# Design review: a nanobody against horse CD2

The target is the Ig-like V-type domain of the T-cell surface antigen CD2 from Equus caballus.

Target sequence: KKNITILGALERDINLDIPAFQMSEHVEDIQWSKGKTKIAKFKNGSMTFQKDKTYEVLKNGTLKIKHLERIHEGTYKVDAYDSDGKNVLEETFHLSLLE

Starting nanobody, numbered sequentially along the chain: QVQLQESGGGLVQAGGSLRLSCAASGSTISSYIVGWYRQAPGKEREFVAAILPDGSTYYADSVKGRFTISRDNAKNTVYLQMNSLKPEDTAVYYCAVFRSSSNYLVYWGQGTQVTVSS

Predicted structure:
């Protein structure tokens, strides 16, 4: 089920919303990556890492990518973990860009 | 639920033209972002062209000036006119619909083979 394809546009923002996901008190960590590179982390209600200011993790776990450039095209992955360190969610997104 | 059927693929000599059709059923195609993608053997699926509900069109750099996407609302169909075809355009071509509110993919078509011979 998993490879969600999203179509964004250069110079605009995009939200990578996690389908059917609800942030709960049992979710401690959310990590977003692009390819093999970690790009943002959200722990206990606040962002603890962002690769640069274009990446923002919203309170509901959504990754917002601001001011899209061609370098943002590609495959993104989100992992969520509970307080025991168990991976409770994994989704993969493929972002294609319109010019 | 929307469904898509591609047609119009085939074998053509380099420099020739083909027109692909993506006929929609189950929903009105004009309410979606409609994209064409292609996948050559051993490669990942790549974006080719898109048309938005407002009629705006977009193209990958590799096809600009050669391919034209259009929509016929009366026939509930999106077309890809492919001119000046090159062997590098050989691929299975897929149409896809994206929800205009979220830009998320809803449905892939089955695909149609385009083969360009030298």
């Amino acid at each position: 089920k998993k490879n969600i394809t999203i179509l964004g546009a250069l110079e605009r923002d995009i939200n990578l919303d996690i389908p059917a996901f609800q942030m709960s008190e049992h979710v401690e960590d959310i990590q977003w990556s692009k390819g093999k590179t970690k790009i943002a982390k959200f722990k206990n209600g606040s962002m603890t890492f962002q690769k640069d200011k274009t990446y923002e993790v919203l309170k509901n776990g959504t990754l917002k990518i601001k001011h899209l450039e061609r370098i943002h095209e590609g495959t993104y992955k989100v992992d969520a973990y509970d307080s025991d360190g168990k991976n409770v969610l994994e989704e993969t997104f493929h972002l294609s860009l319109l010019e | 639920q929307v469904q898509l059927q591609e047609s119009g693929g085939g074998l053509v000599q380099a420099g020739g033209s083909l027109r692909l059709s993506c006929a929609a059923s189950g929903s009105t195609i004009s309410s979606y972002i409609v994209g064409w993608y292609r996948q050559a053997p051993g490669k990942e699926r790549e974006f080719v062209a898109a048309i938005l509900p407002d009629g705006s069109t977009y193209y990958a750099d590799s096809v600009k000036g050669r391919f034209t996407i259009s929509r016929d609302n009366a026939k509930n169909t999106v077309y890809l006119q492919m001119n000046s075809l090159k062997p590098e355009d050989t691929a299975v071509y897929y149409c896809a619909v994206f929800r205009s509110s979220s830009n998320y993919l809803v449905y892939w078509g089955q695909g149609t083979q385009v083969t360009v011979s030298s």

Every structure and binding outcome here is predicted from a modeled interface, not measured.

## Design 1

The mutation is S to T at position 102, in CDR3 of the starting nanobody, which has no reliable placement on CD2. The variant's predicted grip is about as tight as before, so the start remains the baseline. T102 only grazes target I6, probably too lightly to matter.

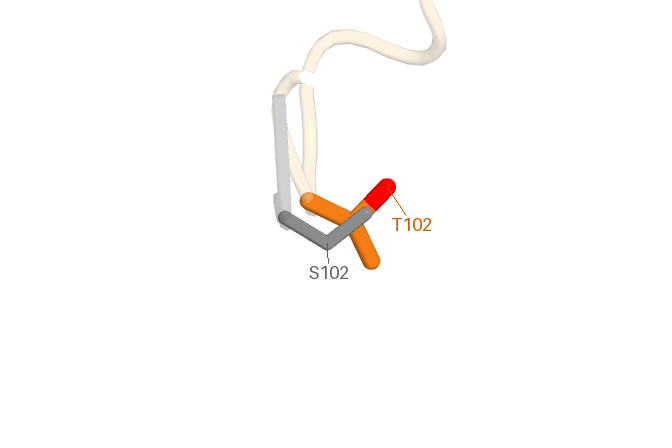
S to T at position 102, with the old side chain gray and the new one orange; target residues, otherwise blue, are too distant to appear. These views use one predicted model apiece and draw its polar contacts as dashes; the description keeps to bonds found in a majority of the models.

## Design 2

CDR3 takes S to D at position 102, Y to W at 104 and L to Y at 105, none with established contacts. Predicted binding decreases, and the baseline stays. The variant also lacks a reliable placement, so contacts cannot explain the loss.

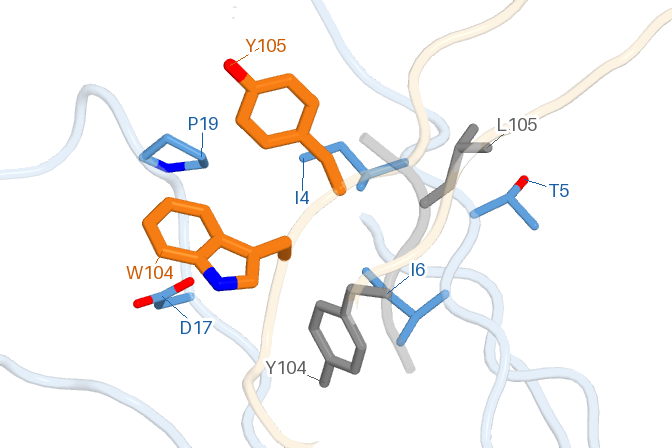
Y to W at position 104 and L to Y at 105 near target I4, T5, I6, D17 and P19, with the old binder overlaid on the new pose.

## Design 3

The mutation is N to L at position 103, a CDR3 residue with no defined partners yet. The variant is predicted to bind more loosely and is dropped. Leucine removes a hydrogen-bonding amide, but the complex is too uncertain to show whether that is the cause.

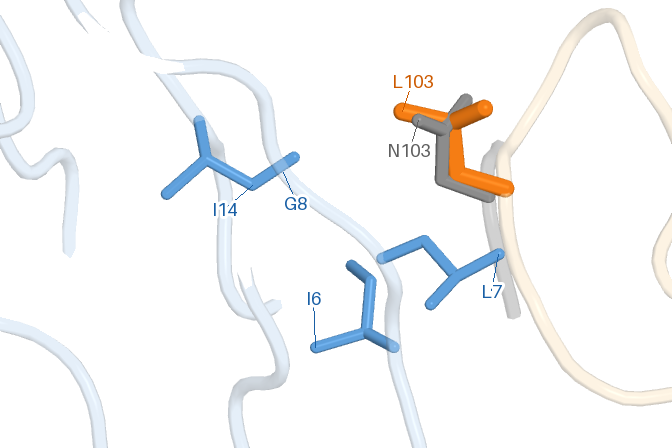
N to L at position 103 beside target I6, L7, G8 and I14.

## Design 4

CDR3 takes S to G at position 100 and Y to F at 104, neither with established contacts. With both included, the binder is expected to outbind the baseline, and it becomes the new one.

The nanobody now has a defined pose. Its F104 rests against target I4, I6, D17, P19 and F93, while G100 makes no lasting contact. This largely nonpolar patch may prefer a ring without a hydroxyl, and glycine may help the loop bend, but neither effect is isolated.

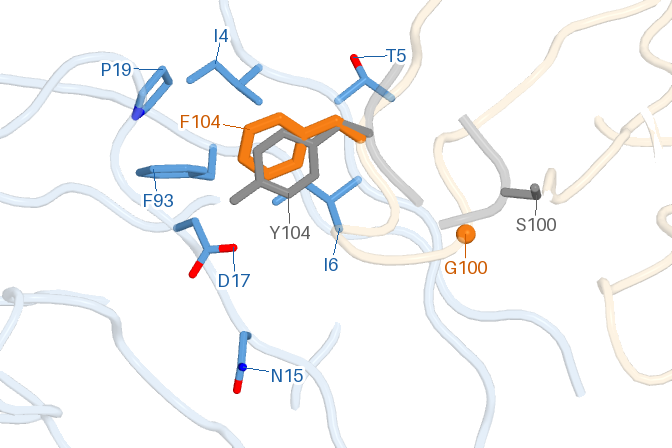
Y to F at position 104 and S to G at 100, with target I4, I6, D17, P19 and F93.

## Design 5

The mutation is F to T at position 98, where the CDR3 ring lies against target L7. The outcome is a large predicted loss of binding, and the baseline stays. No dependable pose remains, perhaps because threonine is too small and polar to cover the leucine.

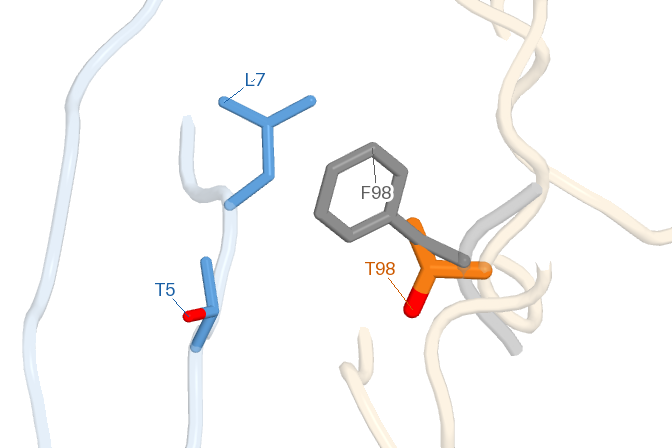
F to T at position 98, overlaid on the baseline pose near target T5 and L7.

## Design 6

This design combines D to S at position 54 and S to T at 56 in CDR2 with N to Y at 103. In the baseline, D54 forms a salt bridge with target R12, and S56 hydrogen-bonds to the same arginine. Binder N103 bonds to the backbone of target L7 through both its backbone and its side chain, and leans on target I14.

The predicted grip is far looser, and the design is dropped. Its placement is uncertain. Losing either the charge or the amide could be responsible.

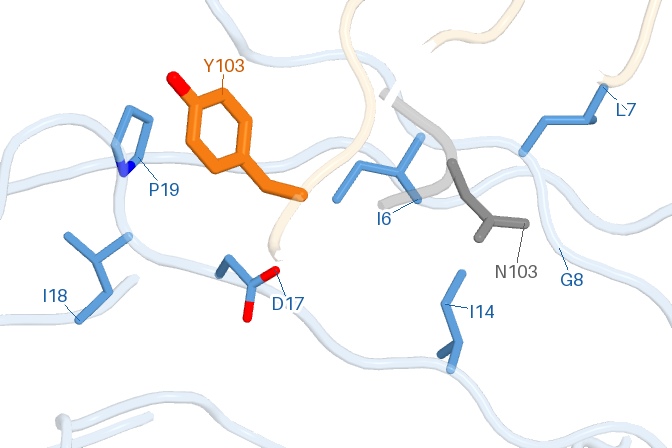
N to Y at position 103, overlaid on the baseline pose near target I6, L7, G8 and I14.

## Design 7

The mutations are S to T at position 31 in CDR1, Y to F at 58 in CDR2 and S to T at 102. Binder S31 has no stable contact, Y58 lies against target A9, L98 and E99, and S102 brushes target I6, N15 and D17.

Predicted binding increases, and all three enter the baseline. Their contacts are unchanged and do not explain the gain. Removing a hydroxyl near nonpolar target A9 and L98 may help, but that mutation is not tested alone.

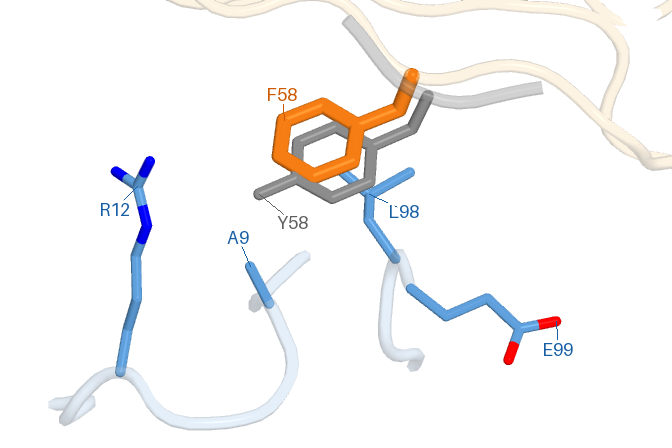
Y to F at position 58 beside target A9, R12, L98 and E99.

## Design 8

CDR3 takes F to L at position 98, which covers target L7, and T to K at 102, which skims target I6, N15 and D17. The variant is predicted to bind far more loosely and is set aside. It has no clear pose. Loss of the ring is a plausible cause, though lysine may contribute.

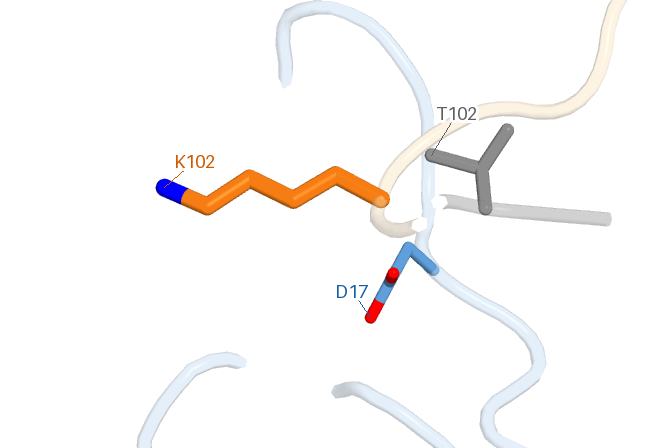
T to K at position 102, overlaid on the baseline pose near target D17.

## Design 9

The mutation is I to L at position 33, a CDR1 residue that just reaches target L7. With it, the binder is expected to fall far short of the baseline, so I33 stays. L33 actually sits more fully against target L7, so contact alone does not explain the loss. Isoleucine's branching may better support neighboring binder residues.

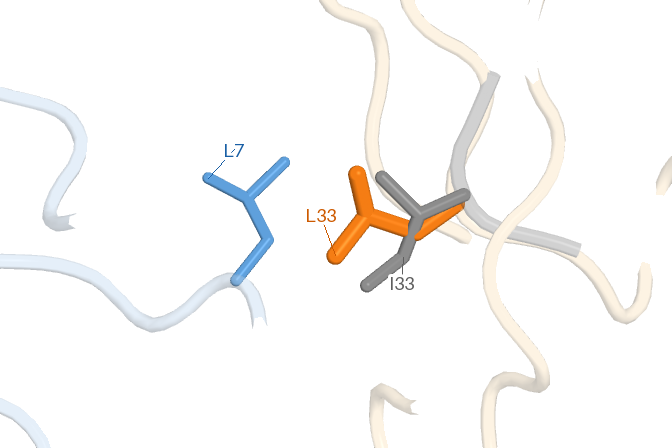
I to L at position 33 beside target L7.

## Design 10

This design pairs F to W at position 58 with N to Q at 103. The old ring meets target A9, L98 and E99, and the asparagine holds the target's L7 backbone and touches its I14.

The outcome is a large predicted loss, and neither mutation is kept. No trustworthy pose emerges. Both replacements are larger, so crowding or a misplaced amide is possible.

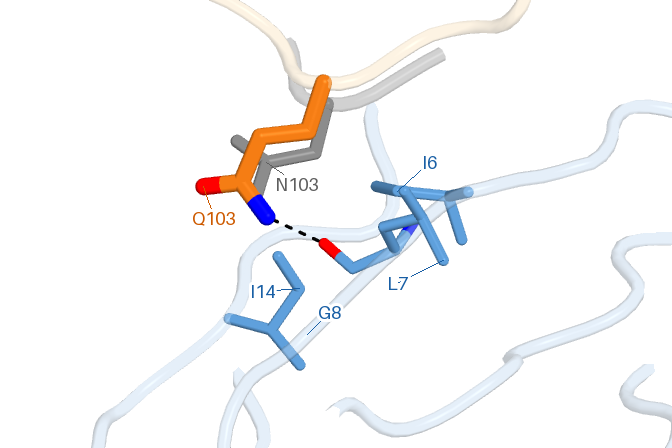
N to Q at position 103 beside target I6, L7, G8 and I14.

## Design 11

The mutations are D to E at position 54, T to S at 102 and L to G at 105. Binder D54 pairs with target R12, and T102 grazes target I6, N15 and D17. Binder L105 lies against target T5 and shares a backbone hydrogen bond with it.

The modeled grip is far looser, and the baseline stays. The variant cannot be placed reliably. Glycine may slacken the backbone pairing, or the longer glutamate may misalign the salt bridge.

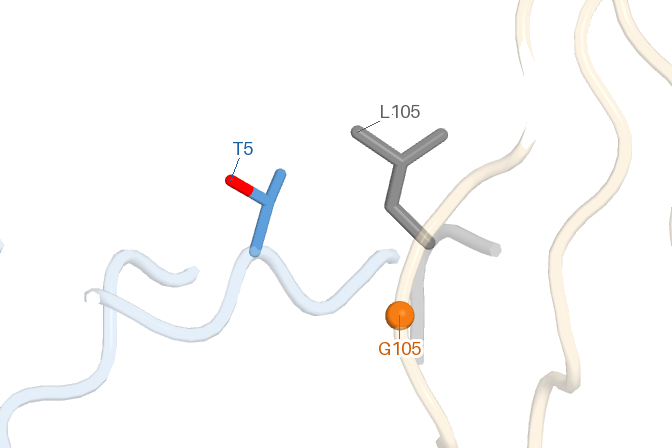
L to G at position 105, overlaid on the baseline pose near target T5.

## Design 12

The binder takes F to Y at position 58, facing target A9, L98 and E99, and F to L at its own position 98, facing target L7. Predicted binding decreases sharply, and the design is dropped. Its pose is unresolved. Since design 4 holds a pose with Y58, suspicion falls more on the leucine.

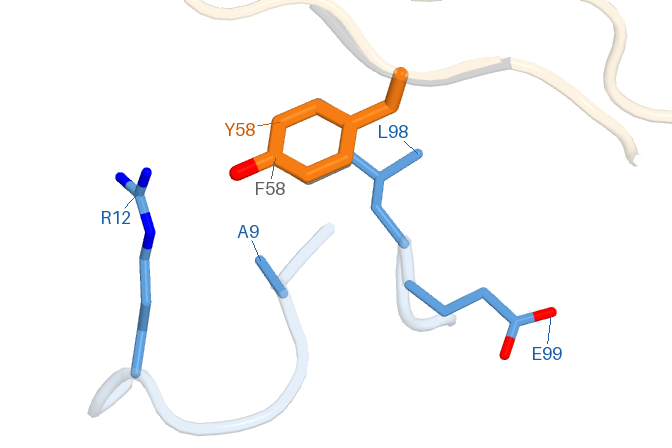
F to Y at position 58, overlaid on the baseline pose near target A9, R12, L98 and E99.

## Design 13

The mutation is L to F at position 52, a CDR2 residue in light contact with target R12 and L98. The variant is predicted to bind more tightly and becomes the baseline. F52 settles against target L98, while binder A50 loses its contact there. The broad ring probably covers that leucine better than the smaller side chains do.

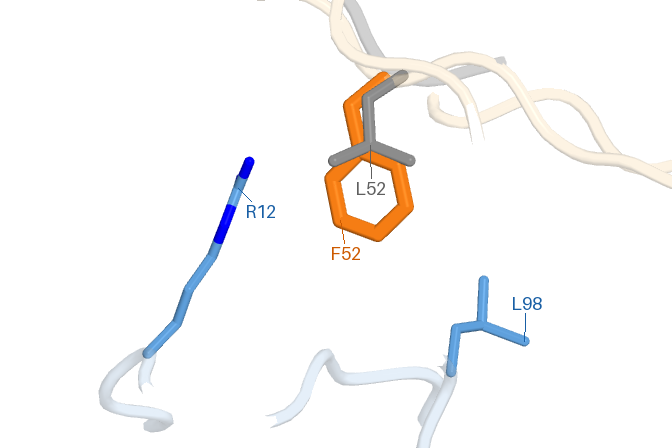
L to F at position 52 beside target R12 and L98.

## Design 14

The mutations are F to L at position 58, against target A9, L98 and E99, and N to H at 103, against target L7 and I14. With both, the binder is expected to underperform the baseline by a wide margin, so neither is kept. No convincing pose remains. Leucine offers less surface, and histidine may not reproduce asparagine's hydrogen-bond geometry.

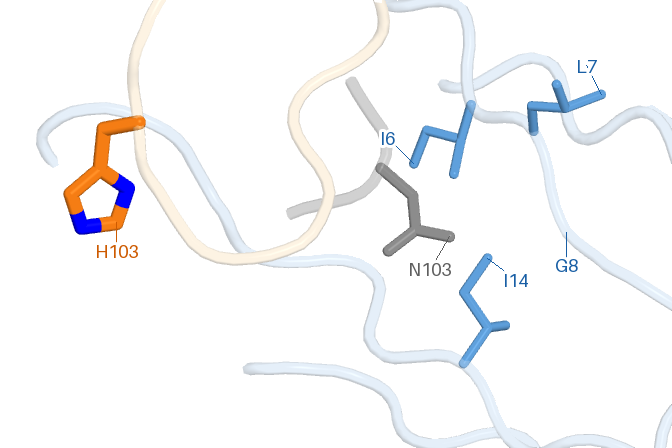
N to H at position 103, overlaid on the baseline pose near target I6, L7, G8 and I14.

## Design 15

This design combines I to F at position 33, F to W at 58 and F to L at 98. Binder I33 brushes target L7, F98 covers it, and F58 meets target A9, L98 and E99.

The outcome is a large predicted loss, leaving the baseline unchanged. Placement is uncertain, and either nonpolar contact patch may be disturbed.

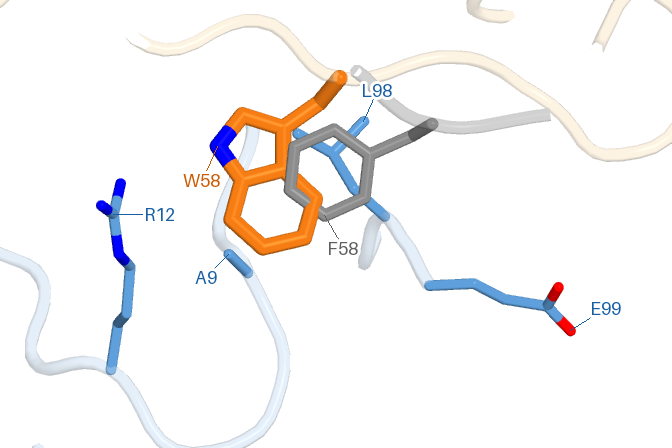
F to W at position 58 beside target A9, R12, L98 and E99.

## Design 16

The mutations are Y to K at position 32 in CDR1, F to L at 52 and F to Y at 58. Binder Y32 has no consistent contact. Both phenylalanines meet target L98, and F58 also reaches target A9 and E99.

The predicted grip is far looser, and the design is dropped. It has no settled pose. Undoing design 13 probably costs something, but design 4 holds a pose with L52 and Y58, so K32 may also do indirect harm.

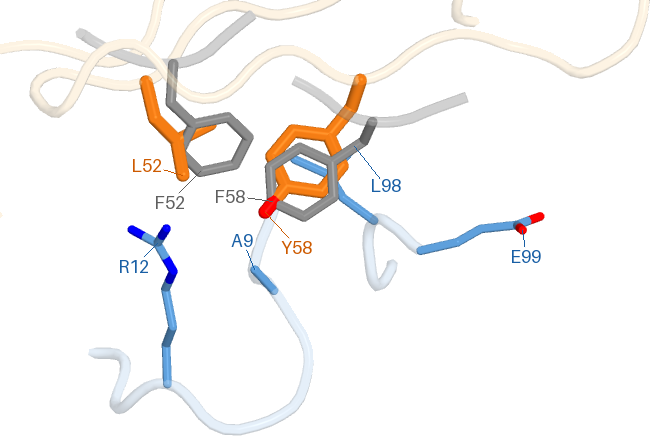
F to Y at position 58 and F to L at 52 beside target A9, R12, L98 and E99.

## Design 17

The mutation is F to Q at position 98, replacing the ring against target L7. Predicted binding decreases greatly, and the baseline stays.

Q98 touches target I6 and L7 and hydrogen-bonds to the L7 backbone. The pose shifts, bringing binder F52 against target A9, while binder N103 loses its bonds to target L7 and its contact with I14. The new bond appears to come at the expense of a more valuable arrangement.

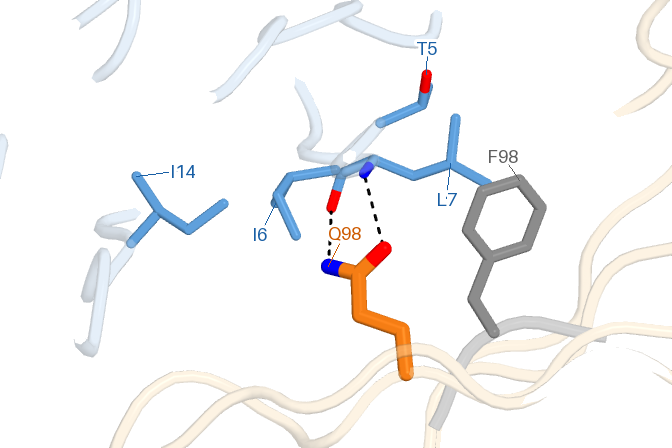
F to Q at position 98 beside target T5, I6, L7 and I14.

## The best design and what the target wants

Design 13 is the best overall, with predicted binding far above the start and a confidently modeled interface. It carries the new residues T31, F52, F58, G100, T102 and F104.

Final sequence: QVQLQESGGGLVQAGGSLRLSCAASGSTISTYIVGWYRQAPGKEREFVAAIFPDGSTFYADSVKGRFTISRDNAKNTVYLQMNSLKPEDTAVYYCAVFRGSTNFLVYWGQGTQVTVSS

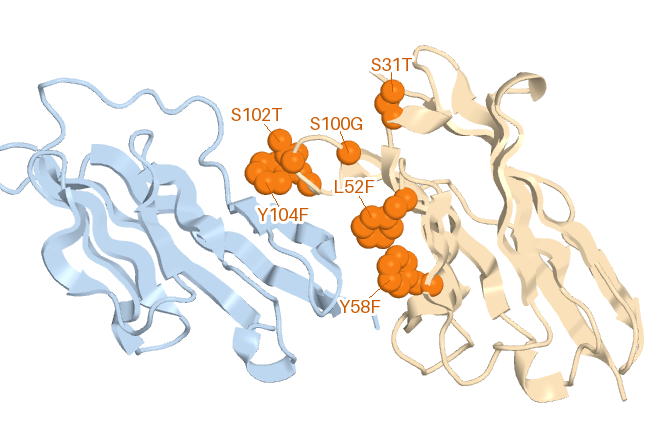
The final complex, with the target pale blue, the binder pale orange and side chains that differ from the start as orange spheres.

The predictions favor a CDR3 that pairs with a target strand, through backbone bonds from binder N103 to target L7 and from binder L105 to target T5. Phenylalanines flank this pairing, with binder F98 on target L7 and binder F104 on target I4, I6, D17 and F93.

They also favor aromatic cover for target L98, supplied by the binder's framework F47 and CDR2 F52 and F58. Nearby, target R12 takes a short acid and a hydroxyl from binder D54 and S56.

The clearest mutations to avoid in the binder are polar replacements for F98 and leucine at 33 or 103. Every other replacement of F98 or N103, tryptophan at 58, and mutations at 54, 56 or 105 also accompany predicted losses, though only in combinations. Extra contact alone is a poor guide: the predictions favor nonpolar packing that preserves the backbone pairing and the salt bridge.